The target is bacterial propionyl-CoA carboxylase.

Target sequence: MTYEVTIDGKLHRVELTRGRDGLAVTIDGKPVAVDAVLAERDVLSLLVDGRSYDIKREQTASDDAHMHIIVRGISFTAEVRDPRSYRSRQAATGGAASGPKKLVSPMPGKVVRILAPAGTHVEAGQGVVVVEAMKMQNEIKSPKAGVVQRIAVAEGAAVESGAILAIVE

Starting binder sequence: GPWPPSPEIIVLAYAAAPAAPALAEGLSPEEEIEYIINALERHVRRVRRLRGKRRLLRMLRRALRELKRARQ

Structure prediction before any mutation:
Amino acid sequence: MTYEVTIDGKLHRVELTRGRDGLAVTIDGKPVAVDAVLAERDVLSLLVDGRSYDIKREQTASDDAHMHIIVRGISFTAEVRDPRSYRSRQAATGGAASGPKKLVSPMPGKVVRILAPAGTHVEAGQGVVVVEAMKMQNEIKSPKAGVVQRIAVAEGAAVESGAILAIVE
Amino acid sequence: GPWPPSPEIIVLAYAAAPAAPALAEGLSPEEEIEYIINALERHVRRVRRLRGKRRLLRMLRRALRELKRARQ
Repeated sequence: MTYEVTIDGKLHRVELTRGRDGLAVTIDGKPVAVDAVLAERDVLSLLVDGRSYDIKREQTASDDAHMHIIVRGISFTAEVRDPRSYRSRQAATGGAASGPKKLVSPMPGKVVRILAPAGTHVEAGQGVVVVEAMKMQNEIKSPKAGVVQRIAVAEGAAVESGAILAIVE
Repeated sequence: GPWPPSPEIIVLAYAAAPAAPALAEGLSPEEEIEYIINALERHVRRVRRLRGKRRLLRMLRRALRELKRARQ
């Protein structure tokens, strides 16, 4: 598996595979010896070079391409892309060029509110739909300025990951 | 001291967490559970050699018990 992680504007390519003795990791082509497990749903335990790091993940409702982590009380933000995901592939190709943009749900959930109904003008980063998942409300934002052409879901509807929520022109 | 974490640690934290489910690709549900149990057991053996990790050990051992119960 290959992931792209951007930290402080610098892109890192990470390869992860099942190894004979656990997780096999390469960062930017360099092998890294690591032992990593989930201790809880939101707590990752890393052992690297005999040192232990307790990493708490913070789920964010505002951006499905960005992930927040907490390391010893300090929050970090990085963009993480899975090249197999439609959203990641579209972002990598510059699919934000002219033309309609489909807003999709990043995870299974329930539509709780429509913030910008069809016909509404929105700015880049403006919330259009709110999806509730895992007791968190996720505000789905427009990637560009434009007009909401269509809201493809109703309030209260259940949606799967990747479900189209709205189209912005 | 130990702060701030090196860029490699931060990159690992971001990549390893979303990859855990994907590492089960090609495994049956039974094989997946065994893979995770083995990883946790190995991790516990290494963590218990460290000082000051009592809370982490409790969390890991709880996770291990829950997975072993699900294996039935």

The structures and binding effects described here, however plausible, are predicted rather than measured.

The first round applies E8Q+A63L to the starting binder, and predicted binding is weaker. Gln8 rests against target Val32, where Glu8 only grazed target Ile27, and Leu63 makes fuller contact with target Ala39. These added contacts do not explain the loss, and the start remains the baseline.

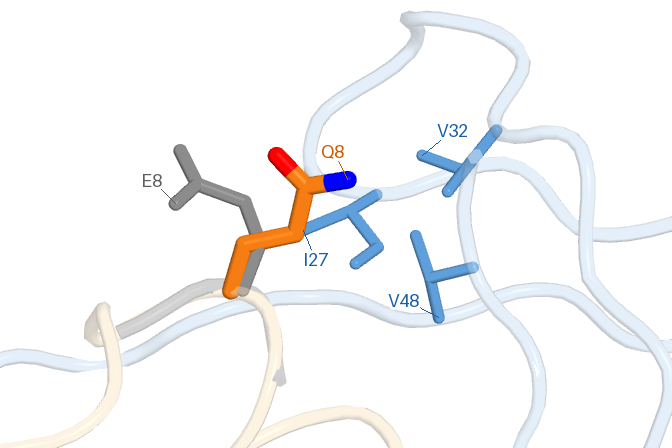
E8Q near target Ile27, Val32 and Val48, with the old side chain gray, the new one orange and target residues blue. Throughout, dashed lines are the polar contacts of just the one model drawn; only those that persist from model to model count as bonds in the text.

M59Y, in the third helix, comes out behind in the prediction. Tyrosine keeps methionine's contact with target Glu40 and adds target Ala39, but binder Lys53 leaves target Ser52. The rigid ring may fit less easily than a flexible chain.

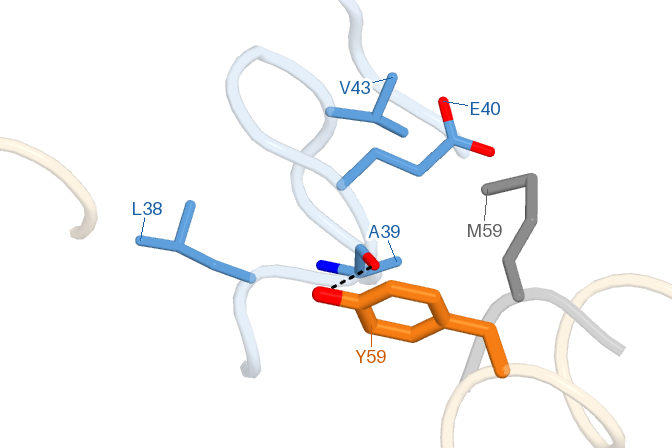
M59Y beside target Ala39, Glu40 and Val43.

W3M+L56Y is expected to be a far weaker binder. In the baseline, Trp3 lies against target Arg72 and Phe76, and Leu56 against target Ser45. The variant cannot be placed reliably on the target, so its contacts are unknown.

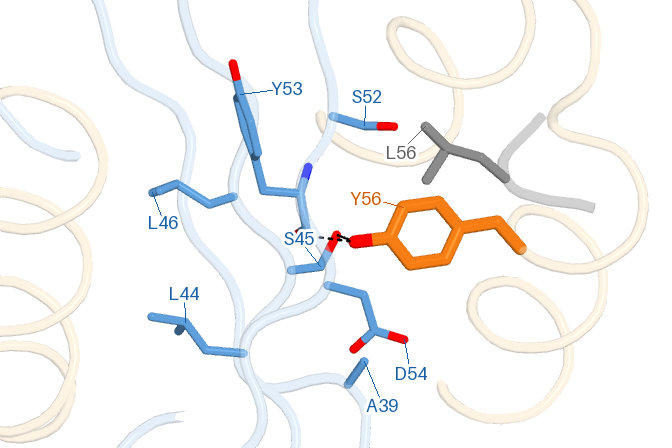
L56Y with target Ser45, Ser52 and Asp54.

W3V alone leaves predicted binding about the same. Valine has no stable hold on target Arg72 or Phe76, which suggests that the large ring in this binder loop contributes little. The baseline keeps Trp3.

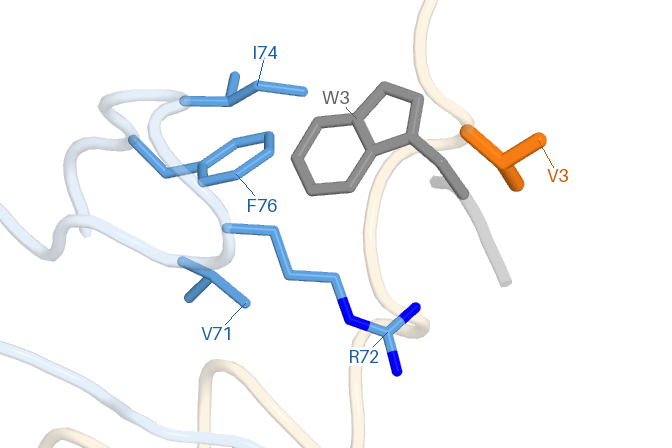
W3V near target Arg72 and Phe76.

L56T also finishes about level in the prediction and is not kept. Threonine trades leucine's contact with target Ser45 for a hydrogen bond to target Asp54. Since positions 3 and 56 both tolerate smaller residues, tyrosine's bulk may have hurt W3M+L56Y, though neither of those substitutions is tested alone.

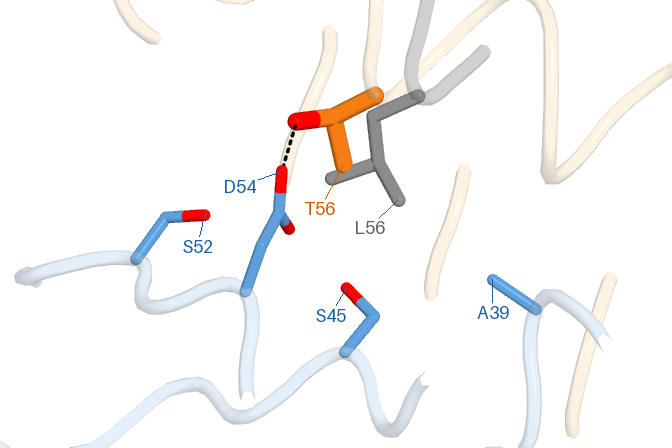
L56T with target Ser45 and Asp54.

With A22D+H43N, predicted binding is far weaker. Binder Ala22 had touched target Met1, while His43 had hydrogen-bonded to target Asp35 and Ser45 and nestled against target Val37 and Leu47. No dependable model of the new complex emerges. Losing the histidine's network is a plausible cause, but so is the new charge at position 22.

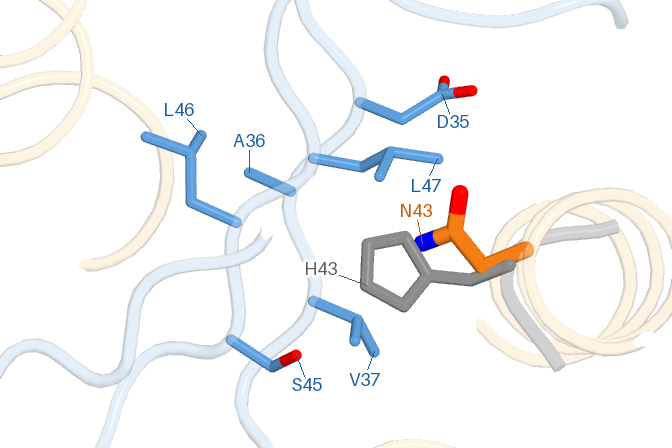
H43N among target Asp35, Val37, Ser45 and Leu47.

A17F+L27Y comes out ahead in the prediction. In the first helix, Ala17 reached only target Arg57, whereas Phe17 also meets target Leu38, Asp42, Val43, Leu44, Ile55 and Met67. Tyr27 has less contact with target Arg18 than leucine did. Filling a largely hydrophobic pocket with the phenyl ring is the likelier explanation, although the pair is not separated. Both substitutions enter the baseline.

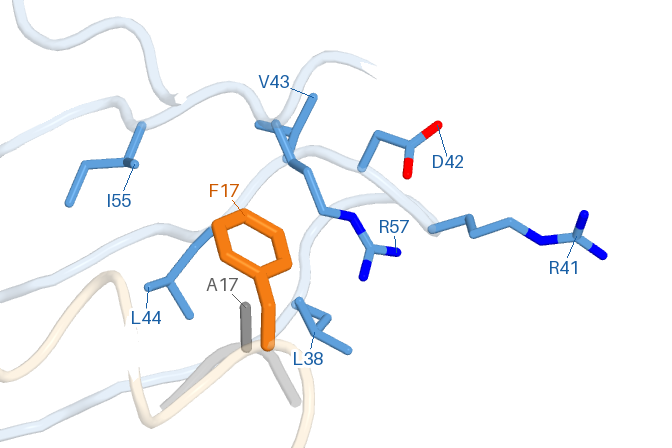
A17F among target Leu38, Leu44, Ile55 and Arg57.

F17A+L23I is inferior by the score to this new baseline. Alanine vacates the pocket, just brushing target Leu44 and Arg57, and Ile23 loses leucine's hold on target Met1, Leu16 and Arg18. The result fits a useful role for Phe17, but either loss could contribute.

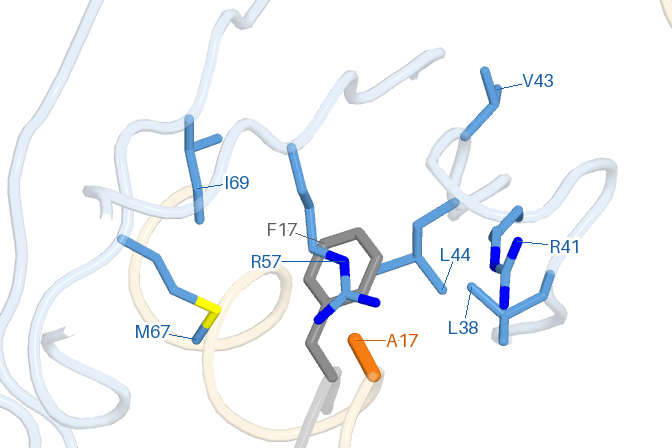
F17A with target Leu38, Leu44, Arg57 and Met67.

I10L is expected to be a stronger binder and is carried forward. Ile10 touched target Ile7 and Phe76, while Leu10 keeps only Phe76, so the contacts do not account for the gain. Leucine generally suits a helix better than the beta-branched isoleucine, which may help here.

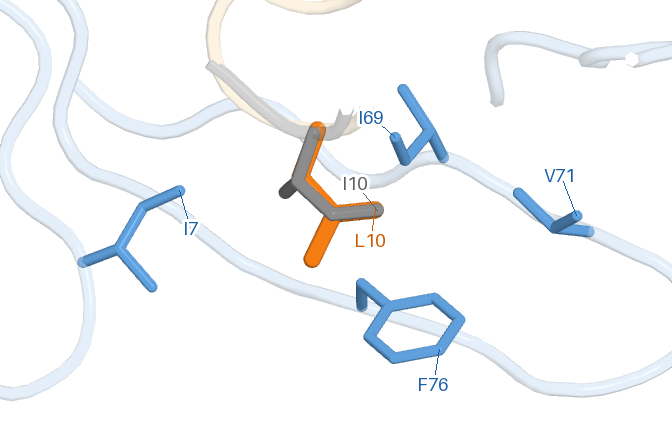
I10L near target Ile7 and Phe76.

Predicted binding weakens with P2E+F17M. Glu2 forms a salt bridge with target Arg51 but gives up proline's contact with target Tyr53. Met17 stays in the pocket, yet no longer reaches target Leu38, Asp42, Val43 or Ile69. This again suggests that a broad ring fills the site best, though the change at position 2 may share the blame.

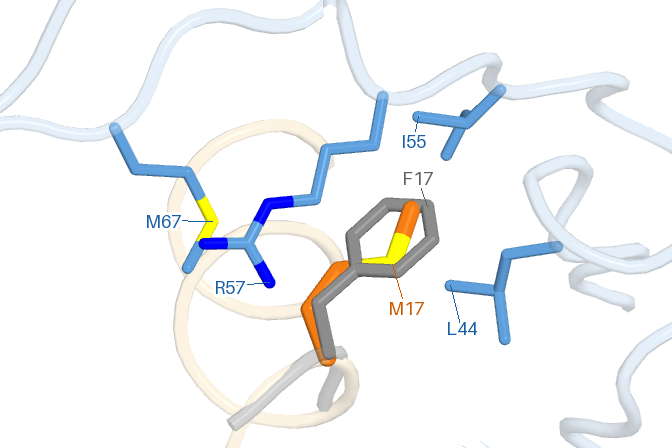
F17M with target Leu44, Ile55, Arg57 and Met67, the old binder overlaid on the new pose.

A22L+Y35F falls behind in the prediction. Leu22 touches target Met1, as alanine did. Phe35, lacking tyrosine's hydroxyl, stays against target Arg18 and adds target Gly22. However, that arginine loses its salt bridge to binder Glu32 and its contact with binder Leu23, which may outweigh its new contact with binder Tyr27.

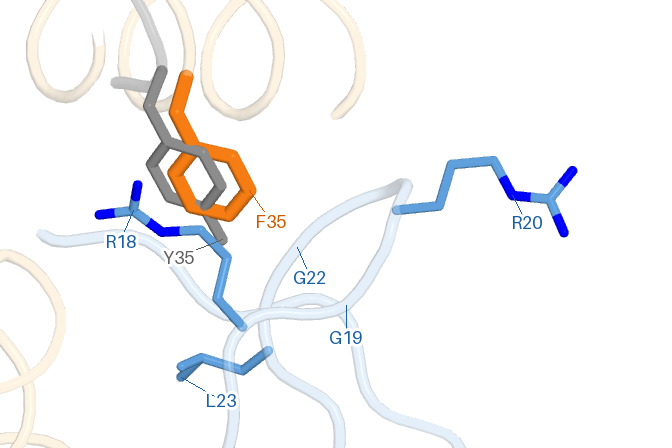
Y35F beside target Arg18 and Gly22.

The next round, L12Y, gives weaker predicted binding. Leu12 sat against target Val25, Ile27 and Val34. Tyrosine drops Ile27 and extends to target Leu16, Ala36 and Leu46. This aliphatic patch may accommodate a bulky ring and a polar hydroxyl poorly, despite the wider contact.

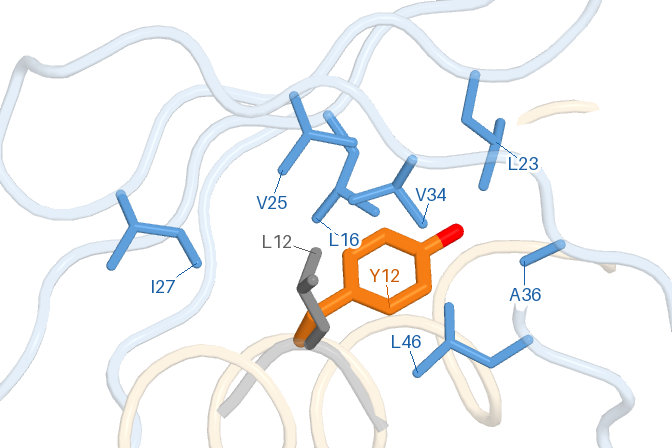
L12Y among target Leu16, Val25, Ile27, Val34 and Leu46.

A20M is superior by the score and joins the baseline. Alanine touched only target Leu38, while methionine stretches along the target strand over Ala36, Val37 and Leu38. Its flexible, nonpolar chain probably covers hydrophobic surface that alanine left open.

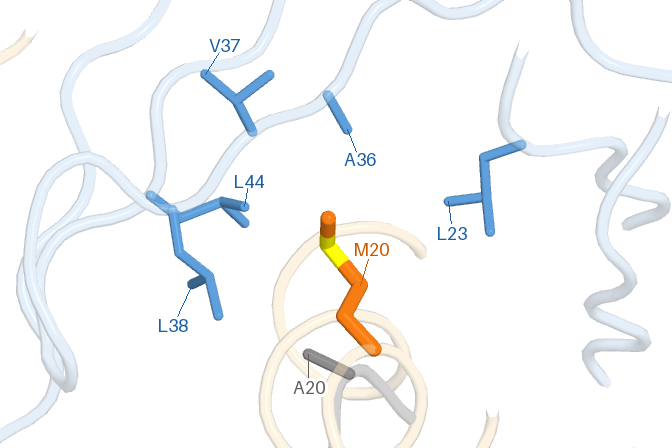
A20M alongside target Ala36, Val37 and Leu38.

A19M, the same exchange one position earlier, is expected to be a far weaker binder. Ala19 fitted against target Tyr3 and Leu16, and methionine additionally reaches target Met1, Thr2, Val14 and Glu15. Meanwhile binder Leu12 loses target Val25 and Val34, and binder Glu32 loses its salt bridge to target Arg18. The longer chain may lack room and shift the binder off its other contacts.

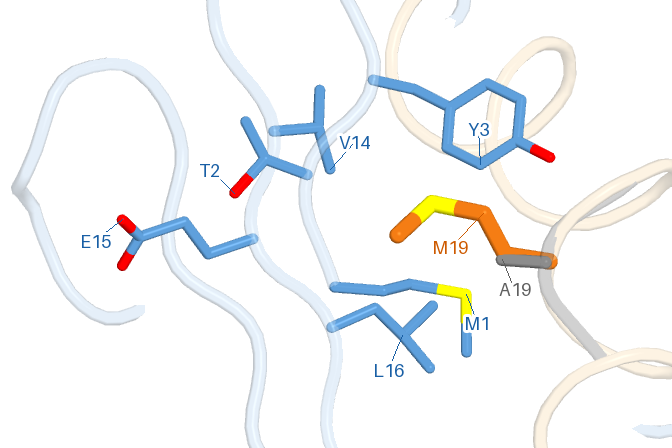
A19M with target Met1, Tyr3, Val14 and Leu16.

W3G makes little difference to predicted binding and is not adopted. Trp3 by now touches target Val71, Arg72, Ile74 and Phe76, whereas glycine only skims Arg72. As with valine, an extensive-looking contact appears dispensable.

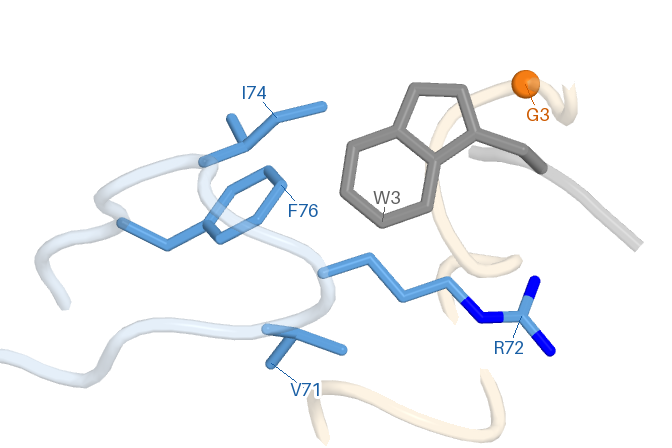
W3G near target Val71, Arg72, Ile74 and Phe76.

A19T+A22I comes out behind in the prediction. Thr19 keeps target Leu16, adds target Met1 and hydrogen-bonds to target Tyr3, while Ile22 retains alanine's contact with Met1. Elsewhere, binder Tyr14 loses its hydrogen bond to the backbone of target Ala78, and binder Met20 leaves target Val37. Crowding at position 19 would fit again, but Ile22 cannot be excluded as a cause.

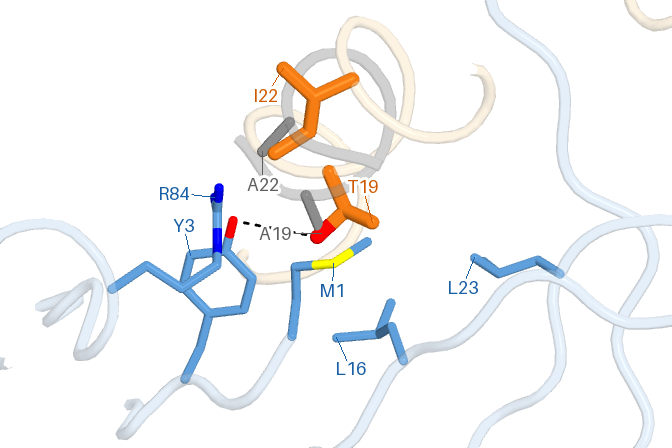
A19T+A22I beside target Met1, Tyr3 and Leu16.

With P21S, predicted binding is weaker. Pro21 leaned on target Leu38, and serine finds no lasting partner. Binder Ala19 also slips from target Tyr3. Proline's nonpolar ring, or its constraint on the backbone, may help seat this stretch of helix.

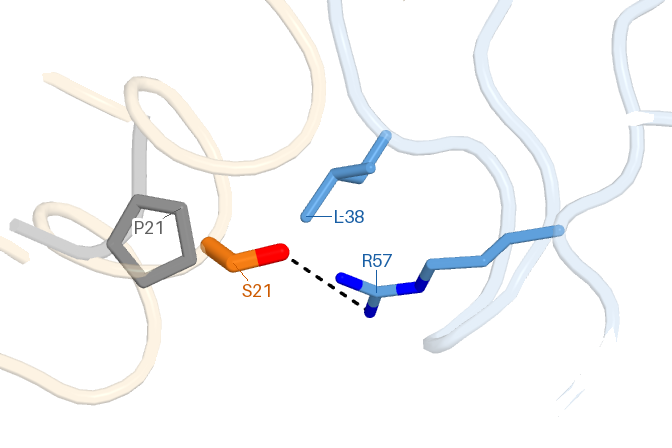
P21S near target Leu38 and Arg57, the old binder overlaid on the new pose.

The best design of the series carries I10L+A17F+A20M+L27Y. It comes out far ahead of the start in the prediction, with a confidently modelled interface.

Final binder sequence: GPWPPSPEILVLAYAAFPAMPALAEGYSPEEEIEYIINALERHVRRVRRLRGKRRLLRMLRRALRELKRARQ

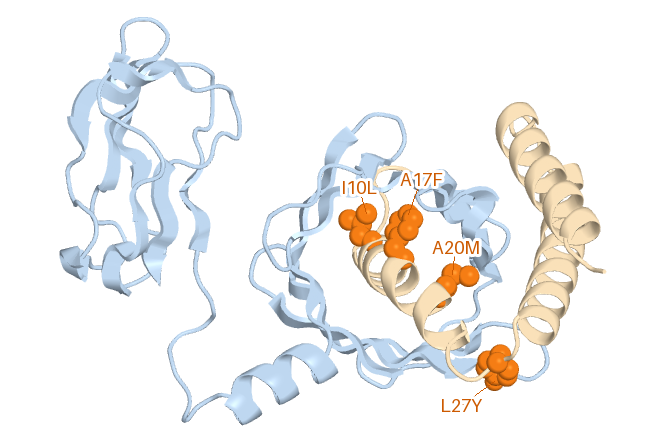
The whole final complex, with the target pale blue, the binder pale orange and side chains that differ from the start as orange spheres.

Against this target, the predictions favor a binder whose first helix lays hydrophobic side chains of well-matched size across the target's strands. The preferred set is leucine at 10 and 12, phenylalanine at 17 in the pocket around target Leu44, Ile55 and Met67, methionine at 20 along target Ala36 to Leu38, and proline at 21. Position 19 does best as a small alanine. Binder Ala22 and Leu23 are also retained, though they are only varied in paired substitutions.

Polar contacts complete the modelled interface. Binder Tyr14 hydrogen-bonds to the target backbone from Phe76 to Ala78, and His43 to target Asp35 and Ser45, while binder Glu32 and Arg46 form salt bridges with target Arg18 and Asp35, respectively. These seem worth preserving, although none is tested alone. Binder positions 3 and 56 tolerate smaller residues.

The predictions argue against bulk at 19, tyrosine at 12 or 59 and serine at 21, and strongly against the pairs W3M+L56Y and A22D+H43N. They favor a larger side chain where it appears to fill open hydrophobic space while leaving the rest of the interface largely in place.